# A nanobody against a DUF1858 domain, replacement by replacement

The nanobody covered a mostly helical surface on a DUF1858 domain-containing protein from Bacillota, where hydrophobic side chains and a loop proline lay among polar residues. Binding was never measured: all structures and outcomes here came from computational prediction.

Target sequence: MDQIIIASNTSVYELVNKYPQILEIMVDLGFKDIVKPGILQTMGKVMTLEKGAKMKKIAWEEIVNKFEAKGFSIV

Starting nanobody: QVQLVESGGGLVQAGGSLRLSCAASGRIDSILDMGWFRQAPGKEREFVAVVNVIVGITDYAHSVKGRFTISRDNAKNTVYLQMNSLKPEDTAVYYCAVLELYSRGPEEKYWGQGTQVTVSS

Co-folded model of the target and the binder:
């Protein structure tokens, strides 16, 4: 399958800027605070999927599976 | 670079309804949030409602929950505020606001000129 490659250490801001649908994936995973006005432009610039997973205690496996189902391969 | 035009304000009796509209133009591809604030005489501008344009999640000030509904036309750069069960304390100038993906934070918004809503008792 043709999947888009994204890095686990890319900031959430950069990911959403390039692929806006990633915001929807993150909300589905339970990262609801990212949609609060201004959070993406501030905290999102230093937040990564890896850091977010640790903070929210979401298994990395769950994040990878959700992203792969939407066409993204995390490296 | 984002321009906002509000409409739909007016005078209405308590218990009545109004629908505000806000049309965005200019650099609309970067819009992340669209919403409404209001300012009563002698008070600071306060948050009313917001919708995220990517995921469609909404949020409301406690004082308007259950009475006001924000919505967005998916095919248009227009946001609406349906205001029901209006009270005299809802009297204010209502401002449309947009937060862009590129903004430095929630204070860096584009604002409309405002539309007056007056609720008589």
């Amino acid at each position: 399958m043709d999947q888009i490659i994204i890095a686990s250490n890319t900031s959430v801001y950069e990911l959403v800027n390039k692929y806006p649908q990633i915001l929807e994936i993150m909300v589905d995973l339970g990262f609801k605070d990212i949609v609060k006005p201004g959070i993406l432009q501030t905290m999102g610039k230093v937040m990564t999927l890896e850091k977010g997973a640790k903070m929210k205690k979401i298994a990395w496996e769950e994040i990878v599976n959700k992203f792969e189902a939407k066409g993204f391969s995390i490296v | 670079q984002v321009q906002l035009v509000e409409s739909g304000g007016g005078l209405v009796q308590a218990g009545g309804s109004l629908r505000l509209s806000c049309a965005a133009s200019g650099r609309i591809d970067s819009i992340l949030d669209m919403g409404w604030f209001r300012q009563a005489p002698g008070k600071e501008r306060e948050f009313v409602a917001v919708v995220n344009v990517i995921v469609g999640i909404t949020d409301y000030a406690h004082s308007v929950k259950g009475r006001f509904t924000i919505s967005r036309d998916n095919a248009k750069n227009t946001v609406y505020l349906q205001m029901n069960s209006l009270k005299p304390e809802d009297t204010a100038v209502y401002y449309c606001a947009v937060l862009e993906l590129y903004s430095r934070g929630p204070e860096e918004k584009y604002w409309g000129q405002g539309t007056q809503v007056t609720v008589s008792s």

Residues are numbered sequentially along each chain, not by an antibody convention. Each variant was made from the best design so far, the incumbent, and compared with it.

## Variant 1: Gly105Ser

Gly105, in the binder's third recognition loop (CDR3), only grazed target Gln41. Predicted affinity improved after Gly105Ser, and the replacement was kept. Serine made similarly light contact, but binder Pro106 now also rested on target Thr42. Being less flexible than glycine, serine may have steadied the loop.

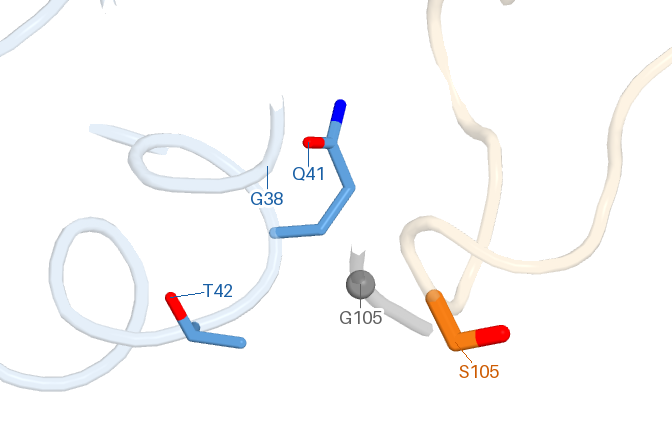
Gly105Ser is shown with the old residue gray, the new one orange, and target Gly38, Gln41 and Thr42 blue. Here and below, any dashes link polar atoms that lie close in one sampled model; a bond that most other predictions lack is treated as absent in the text.

## Variant 2: Arg104Thr

Arg104 in CDR3 hydrogen-bonded through its backbone to target Lys45. The Arg104Thr variant showed far poorer predicted binding and was dropped. It could not be placed reliably on the target. Threonine can make the same backbone bond, so that contact did not explain the loss.

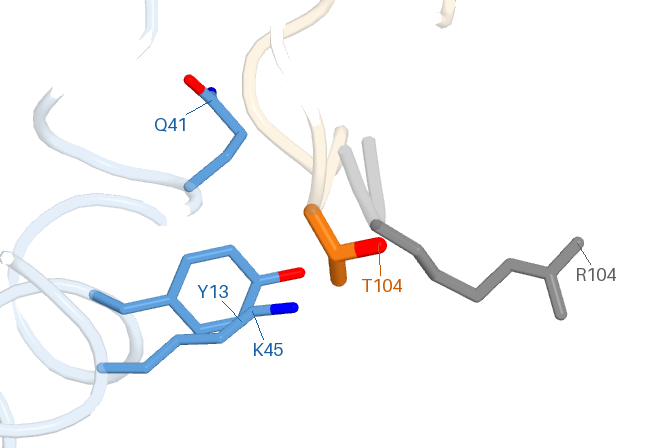
Arg104Thr is overlaid on the earlier pose, beside target Tyr13, Gln41 and Lys45.

## Variant 3: Ile54Val

Ile54 in CDR2 nestled against target Pro20 and Leu23. With Ile54Val, binding was expected to be much weaker than the incumbent's, so isoleucine stayed. No dependable complex emerged. Valine is one carbon smaller and may have left this hydrophobic contact underfilled.

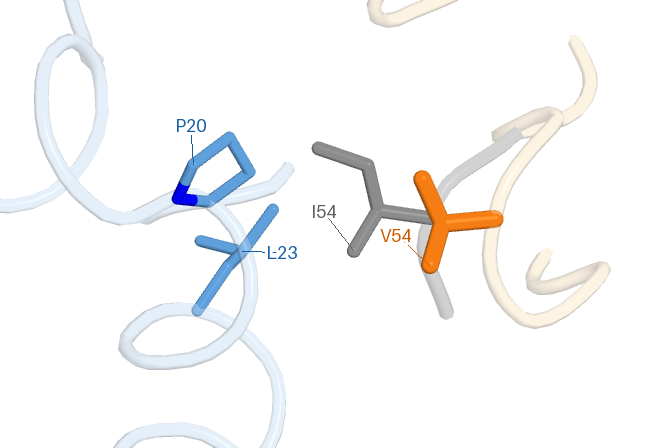
Ile54Val is overlaid on the earlier pose, beside target Pro20 and Leu23.

## Variant 4: Leu32Ile

Leu32 in CDR1 lightly brushed target Leu23, Leu40 and Gln41. The model indicated that Leu32Ile greatly weakened the interface, and it was discarded. The binder's position became uncertain. Isoleucine branches nearer the backbone than leucine, so shape probably mattered despite the light contacts.

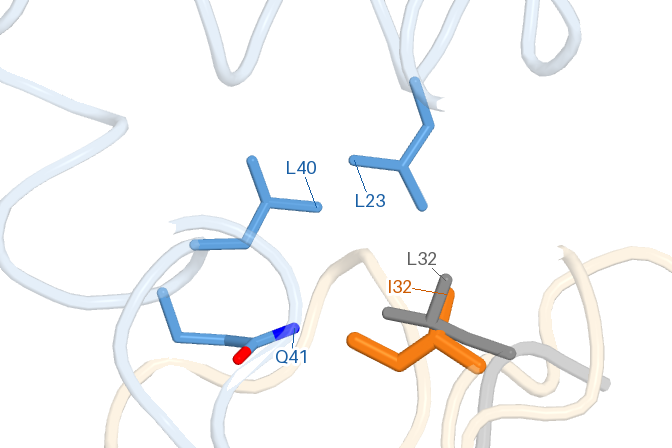
Leu32Ile is shown with target Leu23, Leu40 and Gln41.

## Variant 5: Glu108Phe

Glu108 in CDR3 had no consistent contact with the target. With Glu108Phe, computed affinity improved, and the variant became the incumbent. Phe108 lay against target Pro37, as did binder Asp33. Aromatic rings pair well with proline rings, a plausible source of the gain.

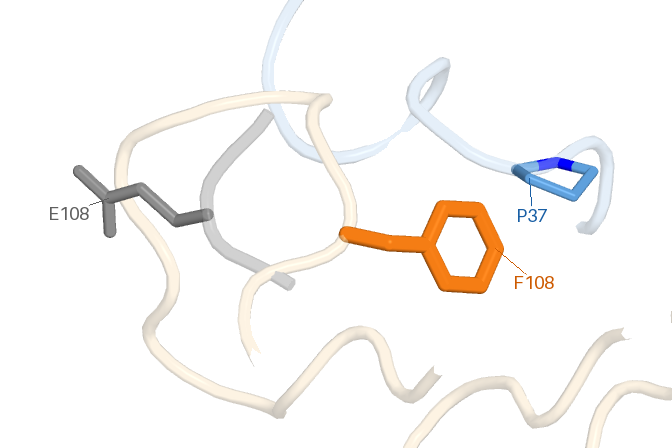
Glu108Phe is shown by target Pro37, with the old binder laid onto the new pose.

## Variant 6: Ser30Ile

Ser30 in CDR1 lacked a regular partner on the target. Ser30Ile had lower predicted affinity than the incumbent and was set aside. Isoleucine found no partner either. Binder Val55 and Ile57 reached target Val27 while binder Asp33 left target Pro37, suggesting an unfavorable shift in how the binder sat.

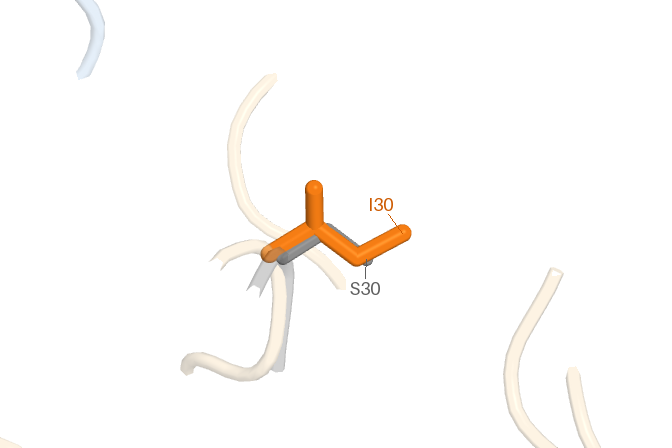
Ser30Ile is shown with no target residue near enough to draw.

## Variant 7: Asp33Arg + Tyr102Glu

Asp33 in CDR1 rested on target Pro37. Tyr102 in CDR3 hydrogen-bonded through its backbone to target Tyr13 and Asn17, and also lay against Asn17 and bonded to that residue's backbone. Predicted affinity was sharply reduced after the two replacements, and neither was kept. The model found no convincing arrangement. Crowding by arginine or loss of the tyrosine ring could have been responsible.

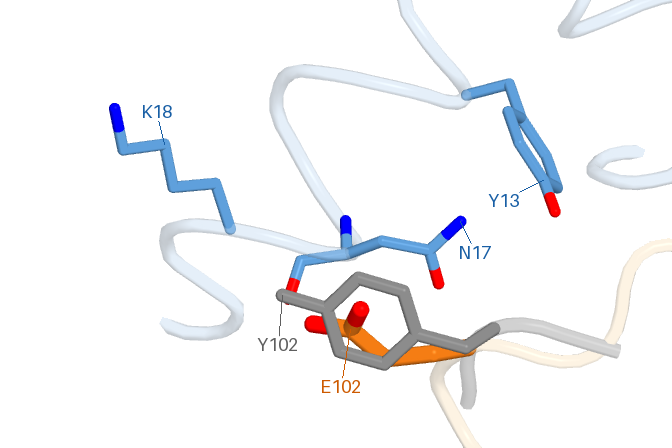
Tyr102Glu is overlaid on the earlier pose, beside target Tyr13, Asn17 and Lys18.

## Variant 8: Arg104Thr

Binder Arg104 still made its backbone bond to target Lys45, in an incumbent carrying Phe108. The Arg104Thr variant showed better predicted binding and was adopted. Thr104 preserved the bond, and binder Ile57 gained contact with target Val27. Only Glu108Phe distinguished this design from variant 2, so the added grip on target Pro37 may have let the loop accommodate threonine.

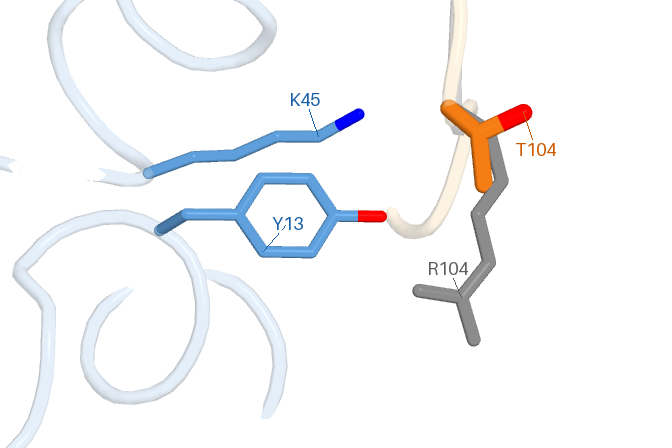
Arg104Thr is shown with target Tyr13 and Lys45.

## Variant 9: Ile54Met + Val55Met

In CDR2, Ile54 covered target Pro20 and Leu23, while Val55 met target Leu23, Glu24 and Val35. With both replaced by methionine, expected binding was far weaker, and the incumbent stood. The complex could not be modelled with confidence. Long, flexible side chains may have fitted this patch less well than compact, branched ones, though neither replacement was tested alone.

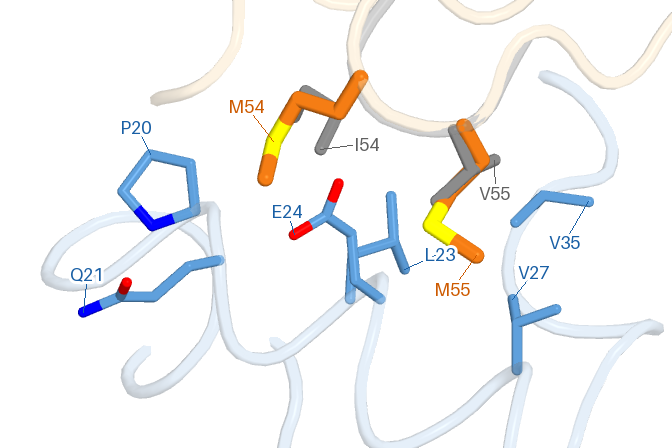
Ile54Met + Val55Met is overlaid on the earlier pose, near target Pro20, Leu23, Glu24 and Val35.

## Variant 10: Ser30Ile

With Thr104 in place, binder Ser30 still made no lasting target contact. Ser30Ile weakened the modelled interface and was again left out. Ile30 did not engage the target, and binder Asp33 once more lost target Pro37, pointing to an indirect effect.

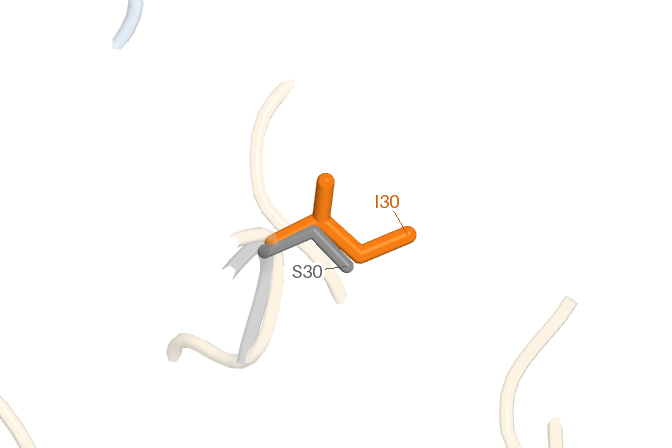
Ser30Ile is shown without target residues, none being close enough.

## Variant 11: Asn52Ile + Leu99Arg

Asn52 in CDR2 skimmed target Leu23 and Val35, and Leu99 in CDR3 leaned on target Gln41. Computed affinity declined steeply for this pair, which was rejected. No trustworthy placement remained. A long, charged arginine may have disrupted packing, or isoleucine may have distorted CDR2, but the two effects could not be separated.

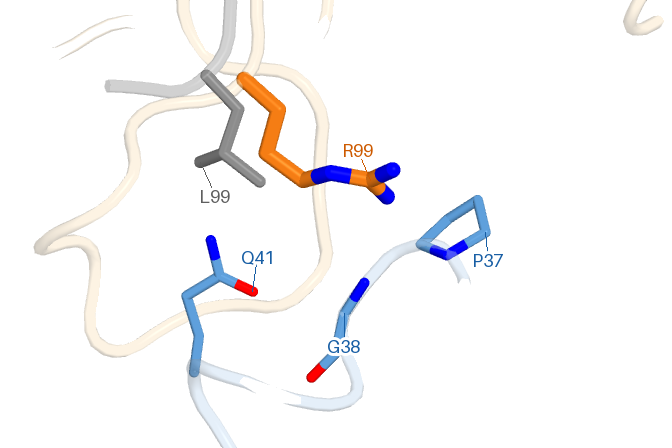
Leu99Arg is shown with target Pro37, Gly38 and Gln41.

## Variant 12: Glu100Leu

Glu100 in CDR3, whose backbone had initially bonded to target Gln41, by now only grazed it. Glu100Leu had predicted affinity similar to the incumbent's and was not adopted. Leucine made equally faint contact, and binder Ile57 lost target Val27. The negative charge seemed dispensable here.

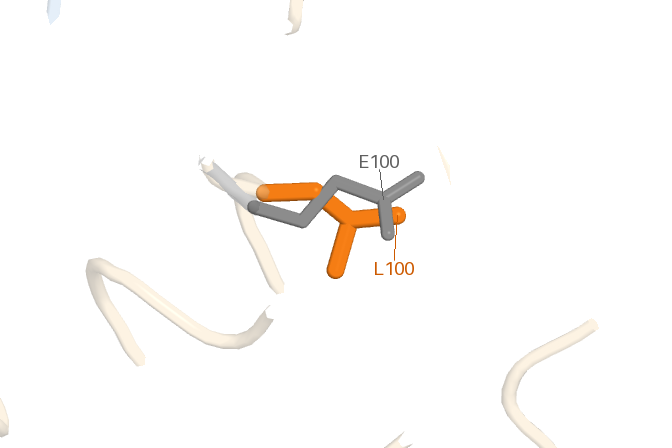
Glu100Leu is shown with no target residue within drawing range.

## Variant 13: Asp33Glu

Binder Asp33 sat against target Pro37. Predicted affinity was greatly reduced after Asp33Glu, so aspartate remained. The variant had no well-defined binding position. Glutamate keeps the charge but adds a methylene group, which suggested limited room.

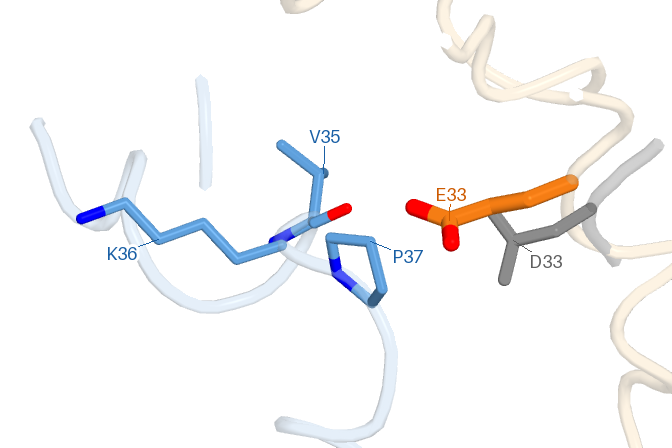
Asp33Glu is shown with target Val35, Lys36 and Pro37.

## Variant 14: Ser30Ile + Glu100Leu

Binder Ser30 had no stable target contact, and binder Glu100 just brushed target Gln41. The double variant showed better predicted binding and became the incumbent. Neither new side chain added a contact, but binder Leu99 now reached target Pro37. On the same incumbent, Ser30Ile alone had been harmful and Glu100Leu neutral, so the gain belonged to the combination. Together they may have adjusted how CDR1 and CDR3 sat.

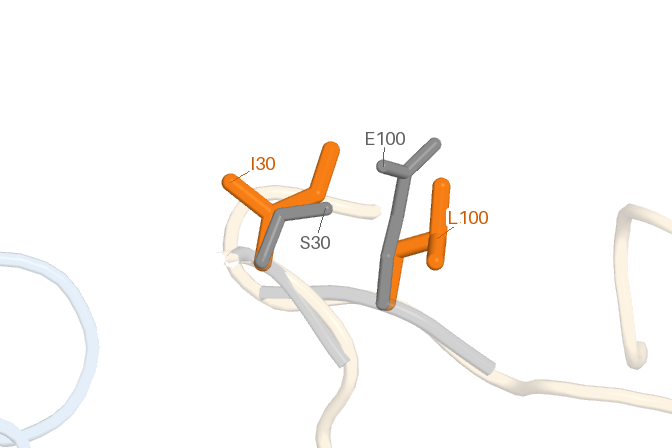
Ser30Ile + Glu100Leu is shown with no target residue close enough to include.

## Variant 15: Asp33Asn

Binder Asp33 now made only glancing contact with target Val35 and Pro37. With Asp33Asn, binding was expected to be on par with the incumbent's, and aspartate was retained. Asn33 settled against target Pro37. Taken with Asp33Glu, this suggested that length mattered more than charge here.

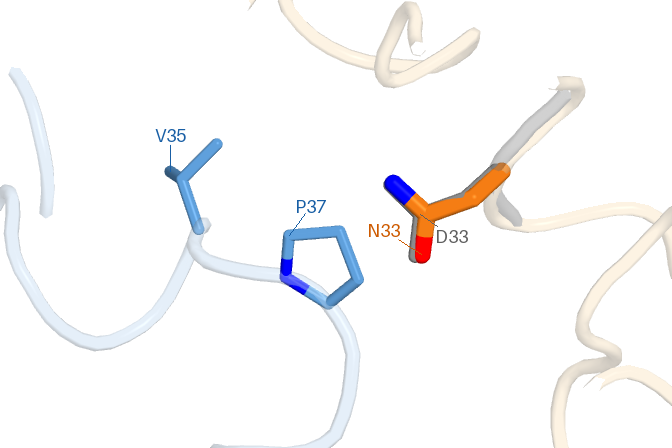
Asp33Asn is shown with target Val35 and Pro37.

## Variant 16: Asn52Asp

Binder Asn52 now pressed against target Val35. In the model, Asn52Asp severely weakened the interface, and it was dropped. No reliable bound structure was obtained. Size hardly changed, so the likely cost was burying a charge beside hydrophobic residues or losing the amide's hydrogen-bond donor.

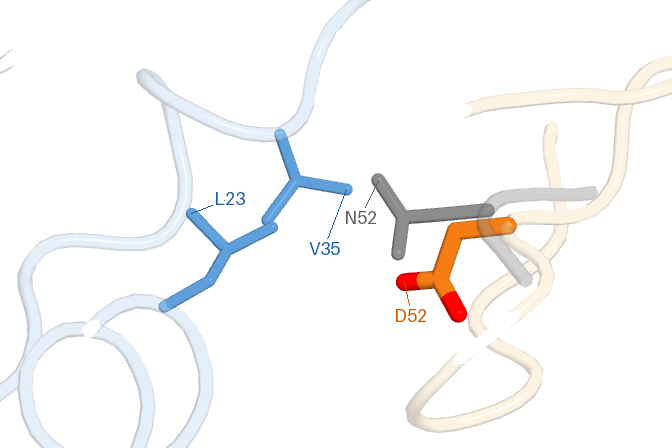
Asn52Asp is overlaid on the earlier pose, beside target Leu23 and Val35.

## Variant 17: Ile57Phe + Leu101Ile

Ile57 in CDR2 contacted target Val27 and Val35, and Leu101 in CDR3 contacted target Pro20. Computed affinity fell sharply with this pair, leaving the incumbent in place. Phe57 met target Val35 and Lys36 but not Val27, while Ile101 kept target Pro20. Binder Asn52, Ile54 and Leu99 lost target Val35, Pro20 and Pro37, respectively. The larger ring, the altered branching or both may have displaced the surrounding packing.

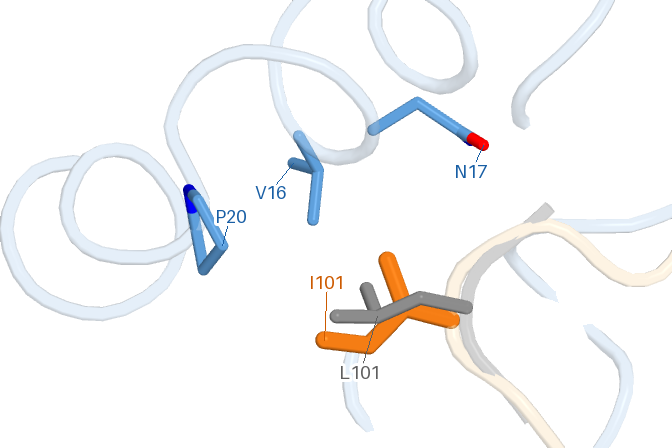
Leu101Ile is shown with target Val16, Asn17 and Pro20.

## Variant 18: Pro106His

Pro106 in CDR3 fitted against target Gly38 and Thr42. Pro106His had far lower predicted affinity than the incumbent and was discarded. Histidine only skimmed target Gly38 and Gln41, while binder Leu99 lost target Gln41 and binder Phe108 lost target Pro37. Proline's compact, rigid ring probably both fitted the surface and positioned the rest of the loop.

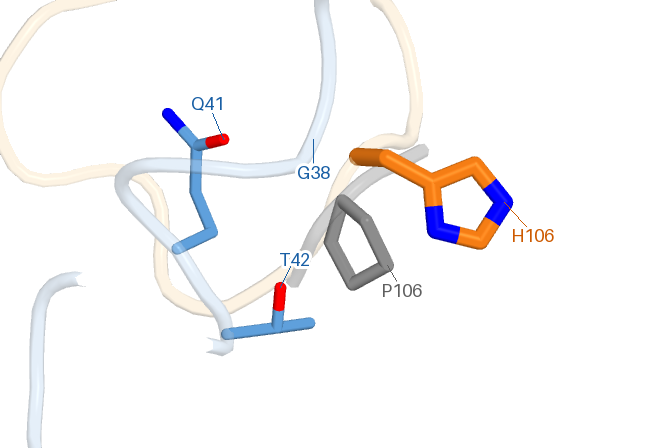
Pro106His is shown with target Gly38, Gln41 and Thr42.

## The final design

The best design was variant 14, carrying Ser30Ile + Glu100Leu + Arg104Thr + Gly105Ser + Glu108Phe. Its predicted binding was far better than the starting nanobody's, and its interface was modelled with confidence.

Final sequence: QVQLVESGGGLVQAGGSLRLSCAASGRIDIILDMGWFRQAPGKEREFVAVVNVIVGITDYAHSVKGRFTISRDNAKNTVYLQMNSLKPEDTAVYYCAVLLLYSTSPEFKYWGQGTQVTVSS

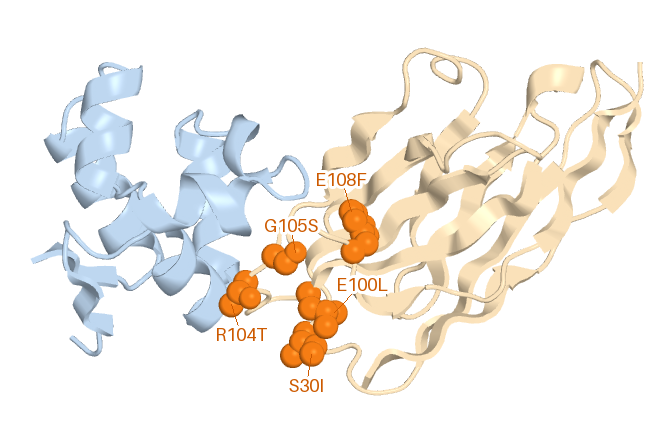
The whole final complex is shown with the target pale blue, the binder pale orange, and side chains that differ from the start as orange spheres.

## What this target wants from a binder

The predictions favored closely fitted aliphatic side chains over target Pro20, Leu23, Val27 and Val35, supplied by binder Ile54, Val55, Ile57 and Leu101, with neutral Asn52 alongside. Around target Pro37 and Gly38, they favored an aromatic ring at binder position 108 and proline at 106, accompanied by hydrophobic Val50 and Leu99. The target's polar Tyr13, Asn17 and Lys45 were met largely by the backbone of binder residues 102 to 104, so loop shape probably mattered there. Serine was preferred to glycine at neighboring position 105.

In the binder, the predictions argued against shortening Ile54, rebranching Leu32, lengthening Asp33, putting a negative charge at 52 or replacing Pro106 with histidine. Evidence at positions 55, 57, 99, 101 and 102 was less direct, because they changed only in pairs. Some preferences depended on context: Thr104 was favored only once Phe108 was present, and Ile30 only together with Leu100.